The target is the PBS-linker domain of the phycobilisome 32.1 kDa phycocyanin-associated rod linker polypeptide from Nostoc sp.

Target sequence: AITTAASRLGTEPFSDAPKVELRPKASREEVESVIRAVYRHVLGNDYILASERLVSAESLLRDGNLTVREFVRSVAKSELYKKKFFYNSFQTRLIELNYKHLLGRAPYDESEVVYHLDLYQNKGYDAEIDSYIDSWEYQSNFGDNVVPYYRGFETQVGQKTAGFNRIFRLYRGYANSDR

Starting nanobody, numbered sequentially along the chain: EVQLVESGGGLVQPGGSLRLSCAASGRTFSRRAMAWYRQAPGKGRELVAGILNNGNTKYADSVKGRFTISRDNAKNTLYLQMNSLRPEDTAVYYCVAAPDTIDIFLIRRDDAGVYWGQGTLVTVSS

The two are predicted to dock like this:
């Protein structure tokens, strides 16, 4: 019964929250919604000071000269992101946050953490950020113009993963309850 | 930690088929990208095919349409169905488990967080 029901659905019914996507010829209001969604998801809250906004990257996005993927990259490499998550955290904590912000899930196990620690140590911060955004996983789930989002139960089985098992609550609470 | 054991290699005529298996032990097989790499005599290791934990696949151009990668998470087993085999497919085939964020075309033997099997020999002789 469970196997038959899961097989018939074939997808993630419990992760059908609206996706935010920048479509061709998006209105200004649609572009602003995308910008807010990126800041909300990647920085962990809706609330961002005017002085903290990435004005140049936002302008490129509005002009069609930057994809959402590249806007996310800019935010993750920004001083704001570093101040919030990098300068005051152990690298393993940053890796966990990078997975959540950039791939929408926690690391599955130590091997993922160890890989990214080694990458950071050998290639530095920017390369480590790029590894998430340039990954096959990122492309497969978000492409160039879908804002990253939490991907729900299908990415987490067996391991205790705070928050991912309650994706709808995490979506609202986790984004605002950073740390 | 993951241990990977390949099987199914052997001698086959051109045009024939083989199915390779890779049994994985250890935790969270279903949570990793899996791949087959191969190493022909005198050459470096190269990607044959990869599969993400969500089922998405990628193939080297030289094997597209002939090889099919699949995984059975209930049995912790990775498969490679190789059809229409050619002499240039002769190689030692390695099972690889890696983080999904790795560049699957550029996995090295000493990459941290990556696990390799011991390999299984496939010989395609005309």
């Amino acid at each position: 019964a469970i196997t038959t029901a899961a097989s018939r659905l074939g997808t993630e019914p419990f992760s059908d929250a609206p996706k935010v996507e920048l479509r061709p010829k998006a209105s200004r209001e649609e572009v602003e919604s995308v910008i807010r969604a990126v800041y909300r998801h990647v920085l962990g809250n809706d609330y961002i000071l005017a002085s903290e906004r990435l004005v140049s990257a936002e302008s490129l996005l509005r002009d069609g000269n930057l994809t959402v993927r590249e806007f996310v990259r800019s935010v993750a490499k920004s001083e704001l992101y570093k101040k919030k998550f990098f300068y005051n955290s152990f690298q393993t904590r940053l890796i966990e946050l990078n997975y959540k912000h950039l791939l929408g899930r926690a690391p599955y196990d130590e091997s993922e953490v160890v890989y990214h620690l080694d990458l950071y140590q050998n290639k530095g911060y920017d390369a480590e950020i790029d590894s998430y955004i340039d990954s096959w996983e990122y492309q497969s789930n978000f492409g160039d113009n879908v804002v990253p989002y939490y991907r729900g139960f299908e990415t987490q089985v067996g391991q205790k993963t705070a928050g991912f098992n309650r994706i709808f609550r995490l979506y609202r609470g986790y984004a605002n309850s950073d740390r | 930690e993951v241990q990977l054991v390949e099987s199914g290699g052997g001698l086959v005529q051109p045009g024939g088929s083989l199915r390779l298996s890779c049994a994985a032990s250890g935790r969270t097989f279903s949570r990793r990208a899996m791949a087959w790499y191969r190493q022909a005599p005198g050459k470096g290791r190269e990607l044959v095919a990869g599969i993400l934990n969500n089922g998405n696949t990628k193939y080297a151009d030289s094997v597209k349409g002939r090889f099919t990668i699949s995984r059975d998470n209930a049995k912790n087993t990775l498969y490679l169905q190789m059809n229409s085999l050619r002499p240039e497919d002769t190689a030692v085939y390695y099972c690889v488990a890696a983080p999904d964020t790795i560049d699957i075309f550029l996995i090295r033997r000493d990459d941290a967080g990556v696990y390799w099997g011991q390999g299984t020999l496939v010989t395609v002789s005309s």

Every binding verdict comes from a predicted interface, so structures and outcomes alike are computed, not measured.

The binder's D100, in CDR3, lies near the target's E137, another negative charge. After mutating D to H at position 100, does the binder attach better?

Prediction: Yes, it attaches better. H100 rests against the target's Y108, while the binder's N56 loses contact with the target's W136. Relief of charge repulsion is the likely benefit. This variant becomes the template, the best design so far, on which further mutations are made.

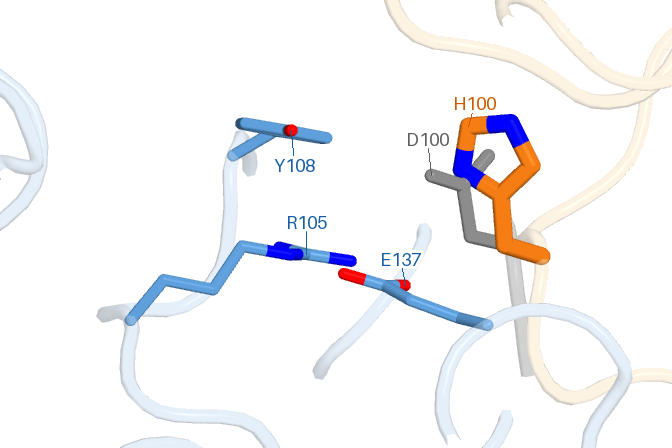
D to H at position 100, with the old side chain gray, the new one orange, and target residues R105, Y108 and E137 blue. The close-ups each come from a single predicted structure, whose polar contacts are dashed; some don't hold up in repeat predictions, and the text doesn't count them.

In CDR2, the binder's L52 lies against the target's W136. How does a variant with L to F at position 52 compare with the template?

Prediction: It binds about as the template does, and is not kept. F52 still meets W136, but the binder's K58 and I104 lose that contact, while its R27 reaches the target's K160 and F164. These gains and losses may cancel.

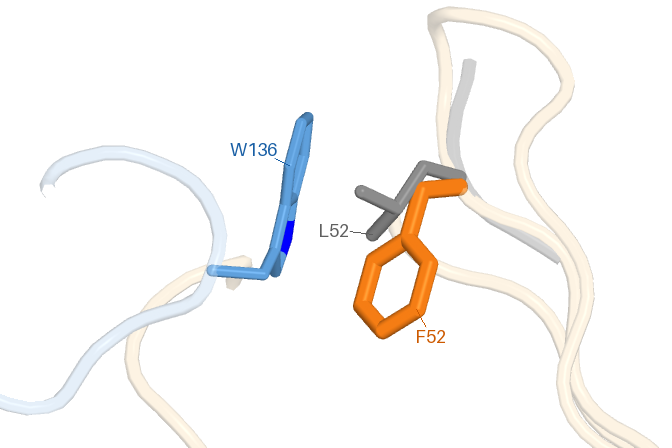
L to F at position 52 beside target W136, with the old binder laid onto the new pose.

The binder's R31, in CDR1, leans on the target's Y108. What happens to binding with R to I at position 31?

Prediction: Binding gets weaker, so R31 stays. I31 touches the target's Y108, D109 and Q159, and the binder's S30 and N53 gain hydrogen bonds to the target. These added contacts do not explain the decline.

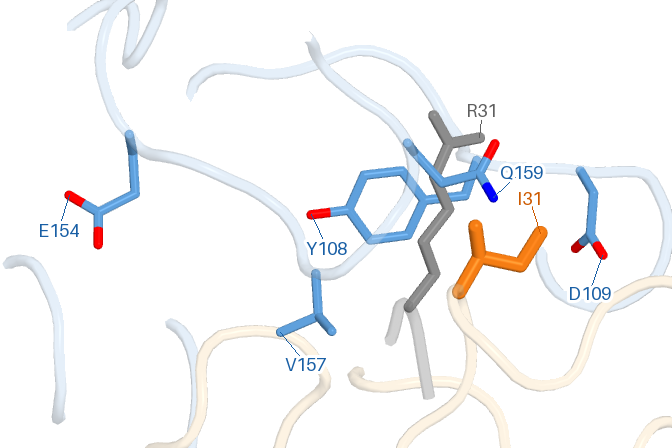
R to I at position 31, with target residues Y108, D109, E154, V157 and Q159.

The binder's I107, in CDR3, has no consistent partner on the target. Is a variant with I to P at position 107 at least as good as the template?

Prediction: No, it falls far short, and no reliable bound structure emerges. Proline restricts the backbone and lacks an amide hydrogen, so it may distort the loop that positions other binding residues.

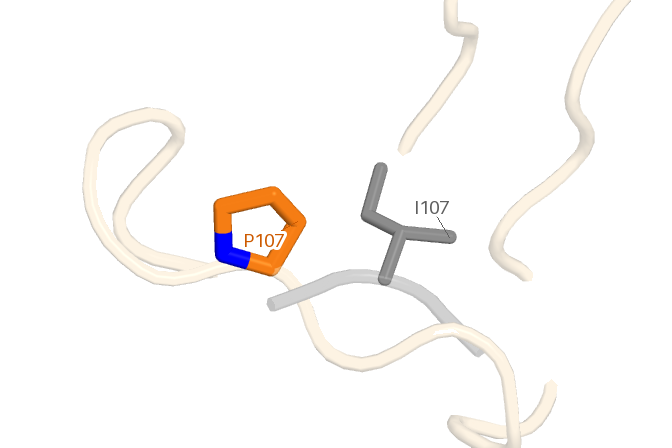
I to P at position 107, with no target residue near enough to draw.

The binder's L52 touches the target's W136, while its T101, in CDR3, hydrogen-bonds to the target's H116 and nestles against H116, Y132 and S135. Does combining L to I at position 52 with T to G at position 101 improve attachment?

Prediction: No, the binder attaches far less well and cannot be placed with confidence. Glycine removes threonine's hydroxyl and methyl groups, and isoleucine moves a branch closer to the backbone. Either could matter, and this pair does not separate them.

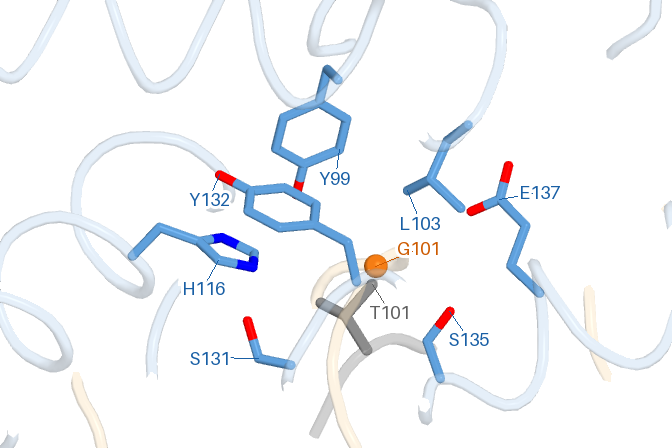
T to G at position 101, with target residues Y99, L103, H116, S131, Y132, S135 and E137.

The template's R31 contacts the target's Y108, and its T101 sits among the target's H116, Y132 and S135. How does a variant with R to L at position 31 and T to H at position 101 bind?

Prediction: It binds far more weakly than the template, with no dependable pose to inspect. Histidine may be too bulky for threonine's place, but losing the arginine could also contribute.

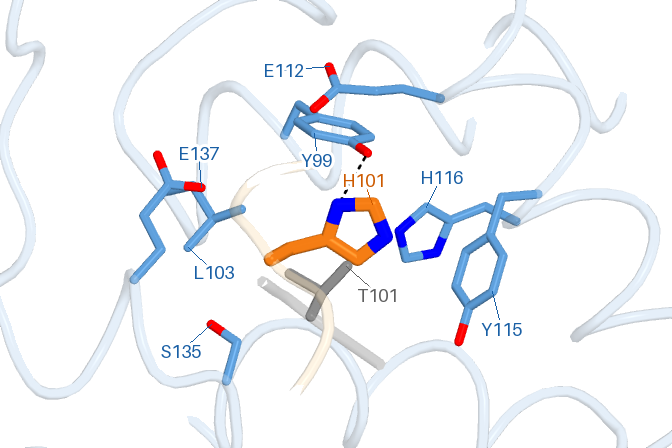
T to H at position 101, with target residues Y99, L103, E112, Y115, H116, S135 and E137.

The binder's A112, in CDR3, fits against V114 and D118 on a target helix. What does A to Y at position 112 do to binding?

Prediction: Binding gets much weaker, and the binder's placement becomes uncertain. A large aromatic ring probably lacks room where alanine's methyl group meets the helix.

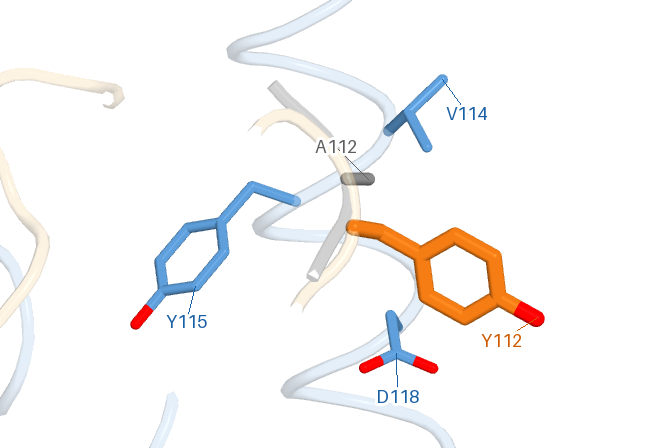
A to Y at position 112, with target residues V114, Y115 and D118.

The template still has L52 against the target's W136. Does L to I at position 52, on its own, at least match it?

Prediction: No, it probably falls short. I52 keeps the W136 contact, and the binder's S30 and R31 gain hydrogen bonds to the target's E154, so the contacts offer no clear cause. The much larger loss when glycine also replaces T101 suggests that glycine, alone or in combination, does substantial harm.

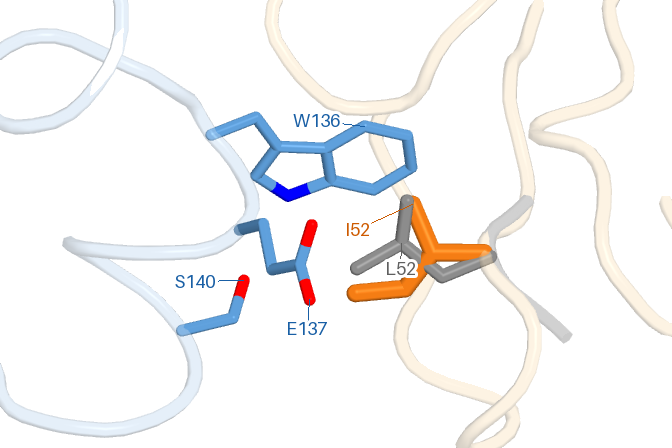
L to I at position 52 near target W136, E137 and S140, with the old binder overlaid on the new pose.

The binder's P99, in CDR3, rests on the target's helical residues E112 and Y115. Does the binder attach better after P to H at position 99?

Prediction: No, it attaches about as before, and P99 stays. H99 keeps both partners, but the pose shifts. The binder's L52 and K58 leave the target's W136, and its T101 loses the hydrogen bond to the target's H116. New CDR1 interactions with the target's Y108, D109 and G152 may compensate.

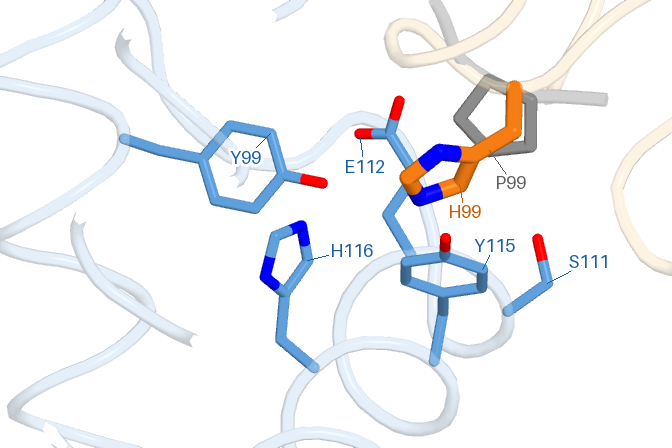
P to H at position 99, with target residues Y99, S111, E112, Y115 and H116.

The binder's A112 touches the target's V114 and D118. How does the variant with A to P at position 112 compare with the template?

Prediction: It binds more weakly. P112 retains both contacts, and the binder's E1 gains a salt bridge to the target's R179, but its T101 parts from the target's Y132. Since tyrosine also loses here, the site may need alanine's small size and less constrained backbone.

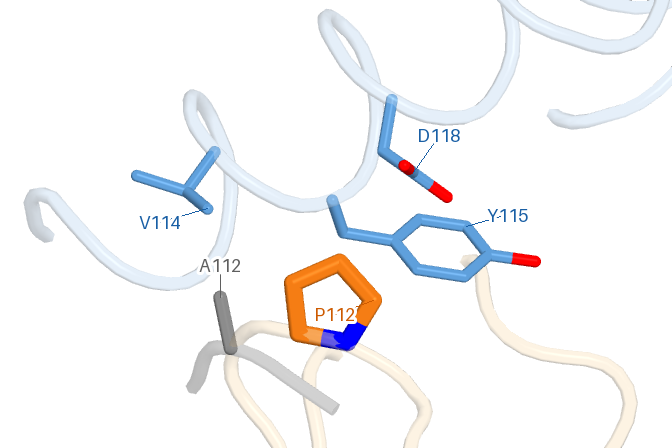
A to P at position 112, with target residues V114, Y115 and D118.

The template's H100 lies against the target's Y108. What happens if we go with H to A at position 100?

Prediction: Binding is roughly unchanged, and the template stands. A100 only grazes the target's R105, E112, S135 and E137, while the binder's N56 regains the target's W136. This suggests that histidine's advantage over aspartate comes from removing the charge, with little owed to its ring.

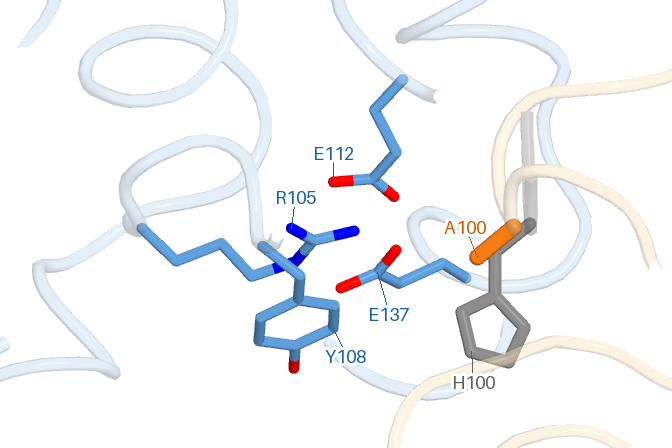
H to A at position 100, with target residues R105, Y108, E112 and E137.

The mutation H to N at position 100 puts a neutral amide in place of the ring touching the target's Y108. Is this variant at least as good as the template?

Prediction: Yes, it surpasses it and becomes the new template. N100 makes only light contact with the target's R105, Y108, E112, S135 and E137. An uncharged polar group may suit these mixed charges, though the contacts do not explain its edge over histidine and alanine.

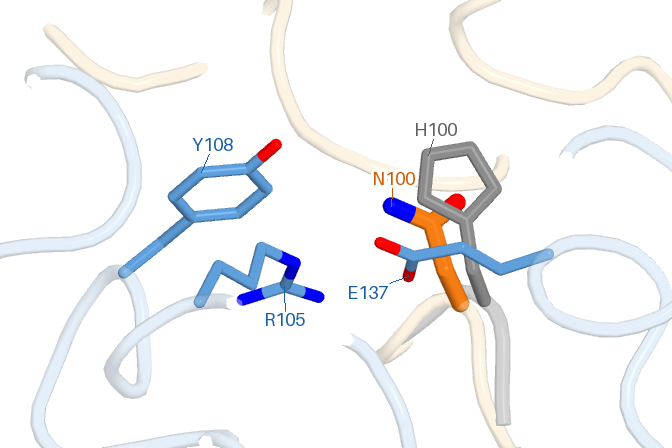
H to N at position 100, with target residues R105, Y108 and E137.

In this template, the binder's R31 still leans on the target's Y108. Does R to W at position 31 make it attach better?

Prediction: No, it attaches about as before, so R31 remains. W31 spreads across the target's Y108, T155, Q156 and V157. However, the binder's T28 loses its hydrogen bond to the target's D109, and like charges approach elsewhere, possibly offsetting the broader packing.

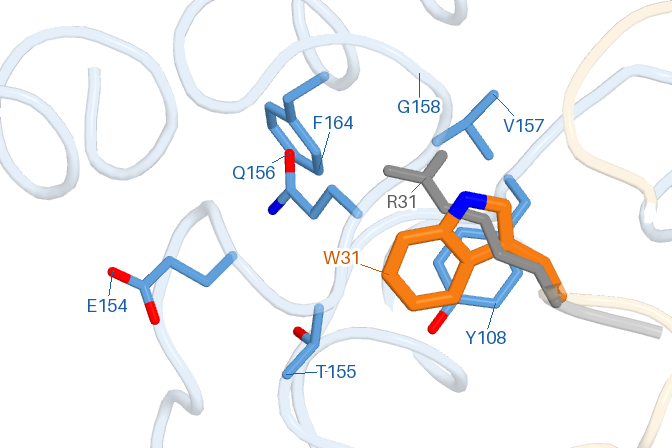
R to W at position 31, with target residues including Y108, T155, Q156 and V157.

The binder's I107 makes no lasting contact with the target. How does a variant with I to L at position 107 bind relative to the template?

Prediction: It binds more weakly and is set aside. L107 also lacks a steady partner. At the target's W136, the binder's N53 and N54 move in as its K58 leaves. As with proline here, the effect may be indirect, through the shape of CDR3.

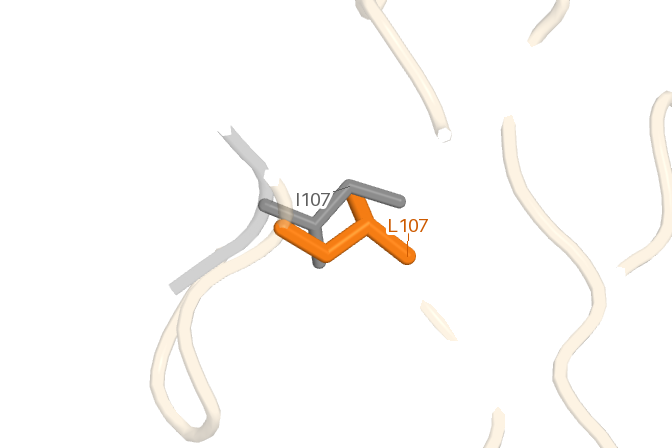
I to L at position 107, with no target residue within drawing range.

The binder's R31 and L52 meet the target's Y108 and W136, respectively. What happens with R to I at position 31 plus L to V at position 52?

Prediction: Binding gets far weaker, leaving no trustworthy pose. Isoleucine at 31 is already unfavorable in an earlier template, and the shorter valine may reach W136 poorly, but their shares of this loss are unknown.

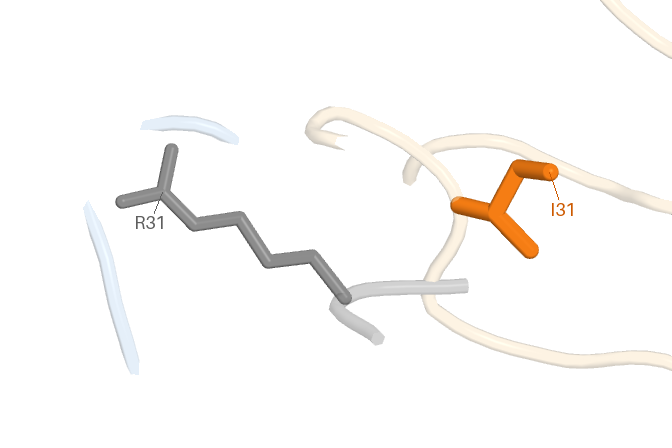
R to I at position 31, with the old binder laid onto the new pose and no target residue close enough to show.

In CDR3, the binder's I102 contacts the target's Y115, while its I107 has no regular partner. Does a variant with I to A at position 102 and I to L at position 107 at least equal the template?

Prediction: Yes, it slightly surpasses it, and both mutations are kept. A102 still touches Y115, now joined by the binder's own V114, while L107 remains without a steady contact. Because leucine at 107 alone is unfavorable, alanine appears helpful in this pairing, perhaps by letting the loop settle around Y115. Its effect alone is untested.

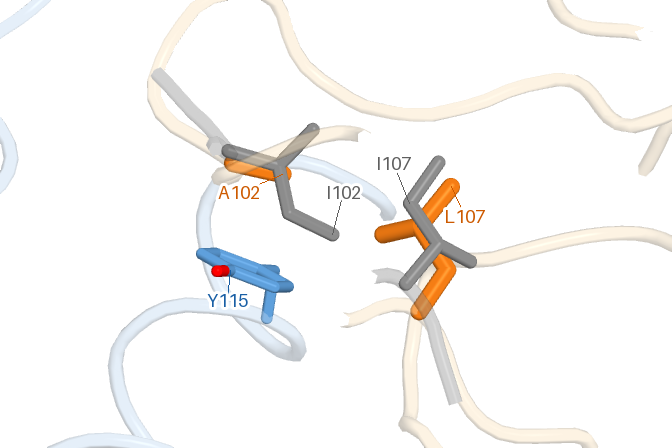
I to A at position 102 and I to L at position 107, with target residue Y115.

The best design overall carries D to N at position 100, I to A at position 102 and I to L at position 107. It is predicted to bind far better than the starting nanobody, with moderate confidence in the modelled interface.

Final sequence: EVQLVESGGGLVQPGGSLRLSCAASGRTFSRRAMAWYRQAPGKGRELVAGILNNGNTKYADSVKGRFTISRDNAKNTLYLQMNSLRPEDTAVYYCVAAPNTADIFLLRRDDAGVYWGQGTLVTVSS

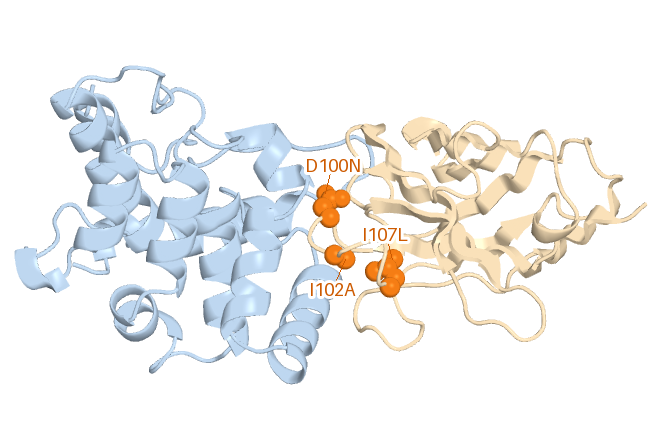
The whole final complex, with the target pale blue, the binder pale orange and side chains that differ from the start as orange spheres.

The predictions favor a binder with compact CDR3 side chains against the target's helices: T101 at the target's H116, Y132 and S135, A102 (paired with L107) at the target's Y115, and A112 by the target's D118. Binder position 99 accepts proline or histidine against the target's E112 and Y115. Position 100, near the target's E137, favors an uncharged residue, with asparagine the best of those tried.

Around this core, the binder's T28 and R32 give the target's D109 a hydrogen bond and a salt bridge. Long or aromatic side chains suit the target's rings: arginine or tryptophan at binder position 31 for Y108, and leucine or phenylalanine at 52 for W136.

In the binder, the predictions argue against a negative charge at 100, isoleucine at 31, tyrosine at 112, and proline at 107 or 112. Isoleucine or valine at 52 and glycine or histidine at 101 also look risky, though that evidence comes mostly from paired mutations. Extra contacts alone do not reliably improve predicted binding.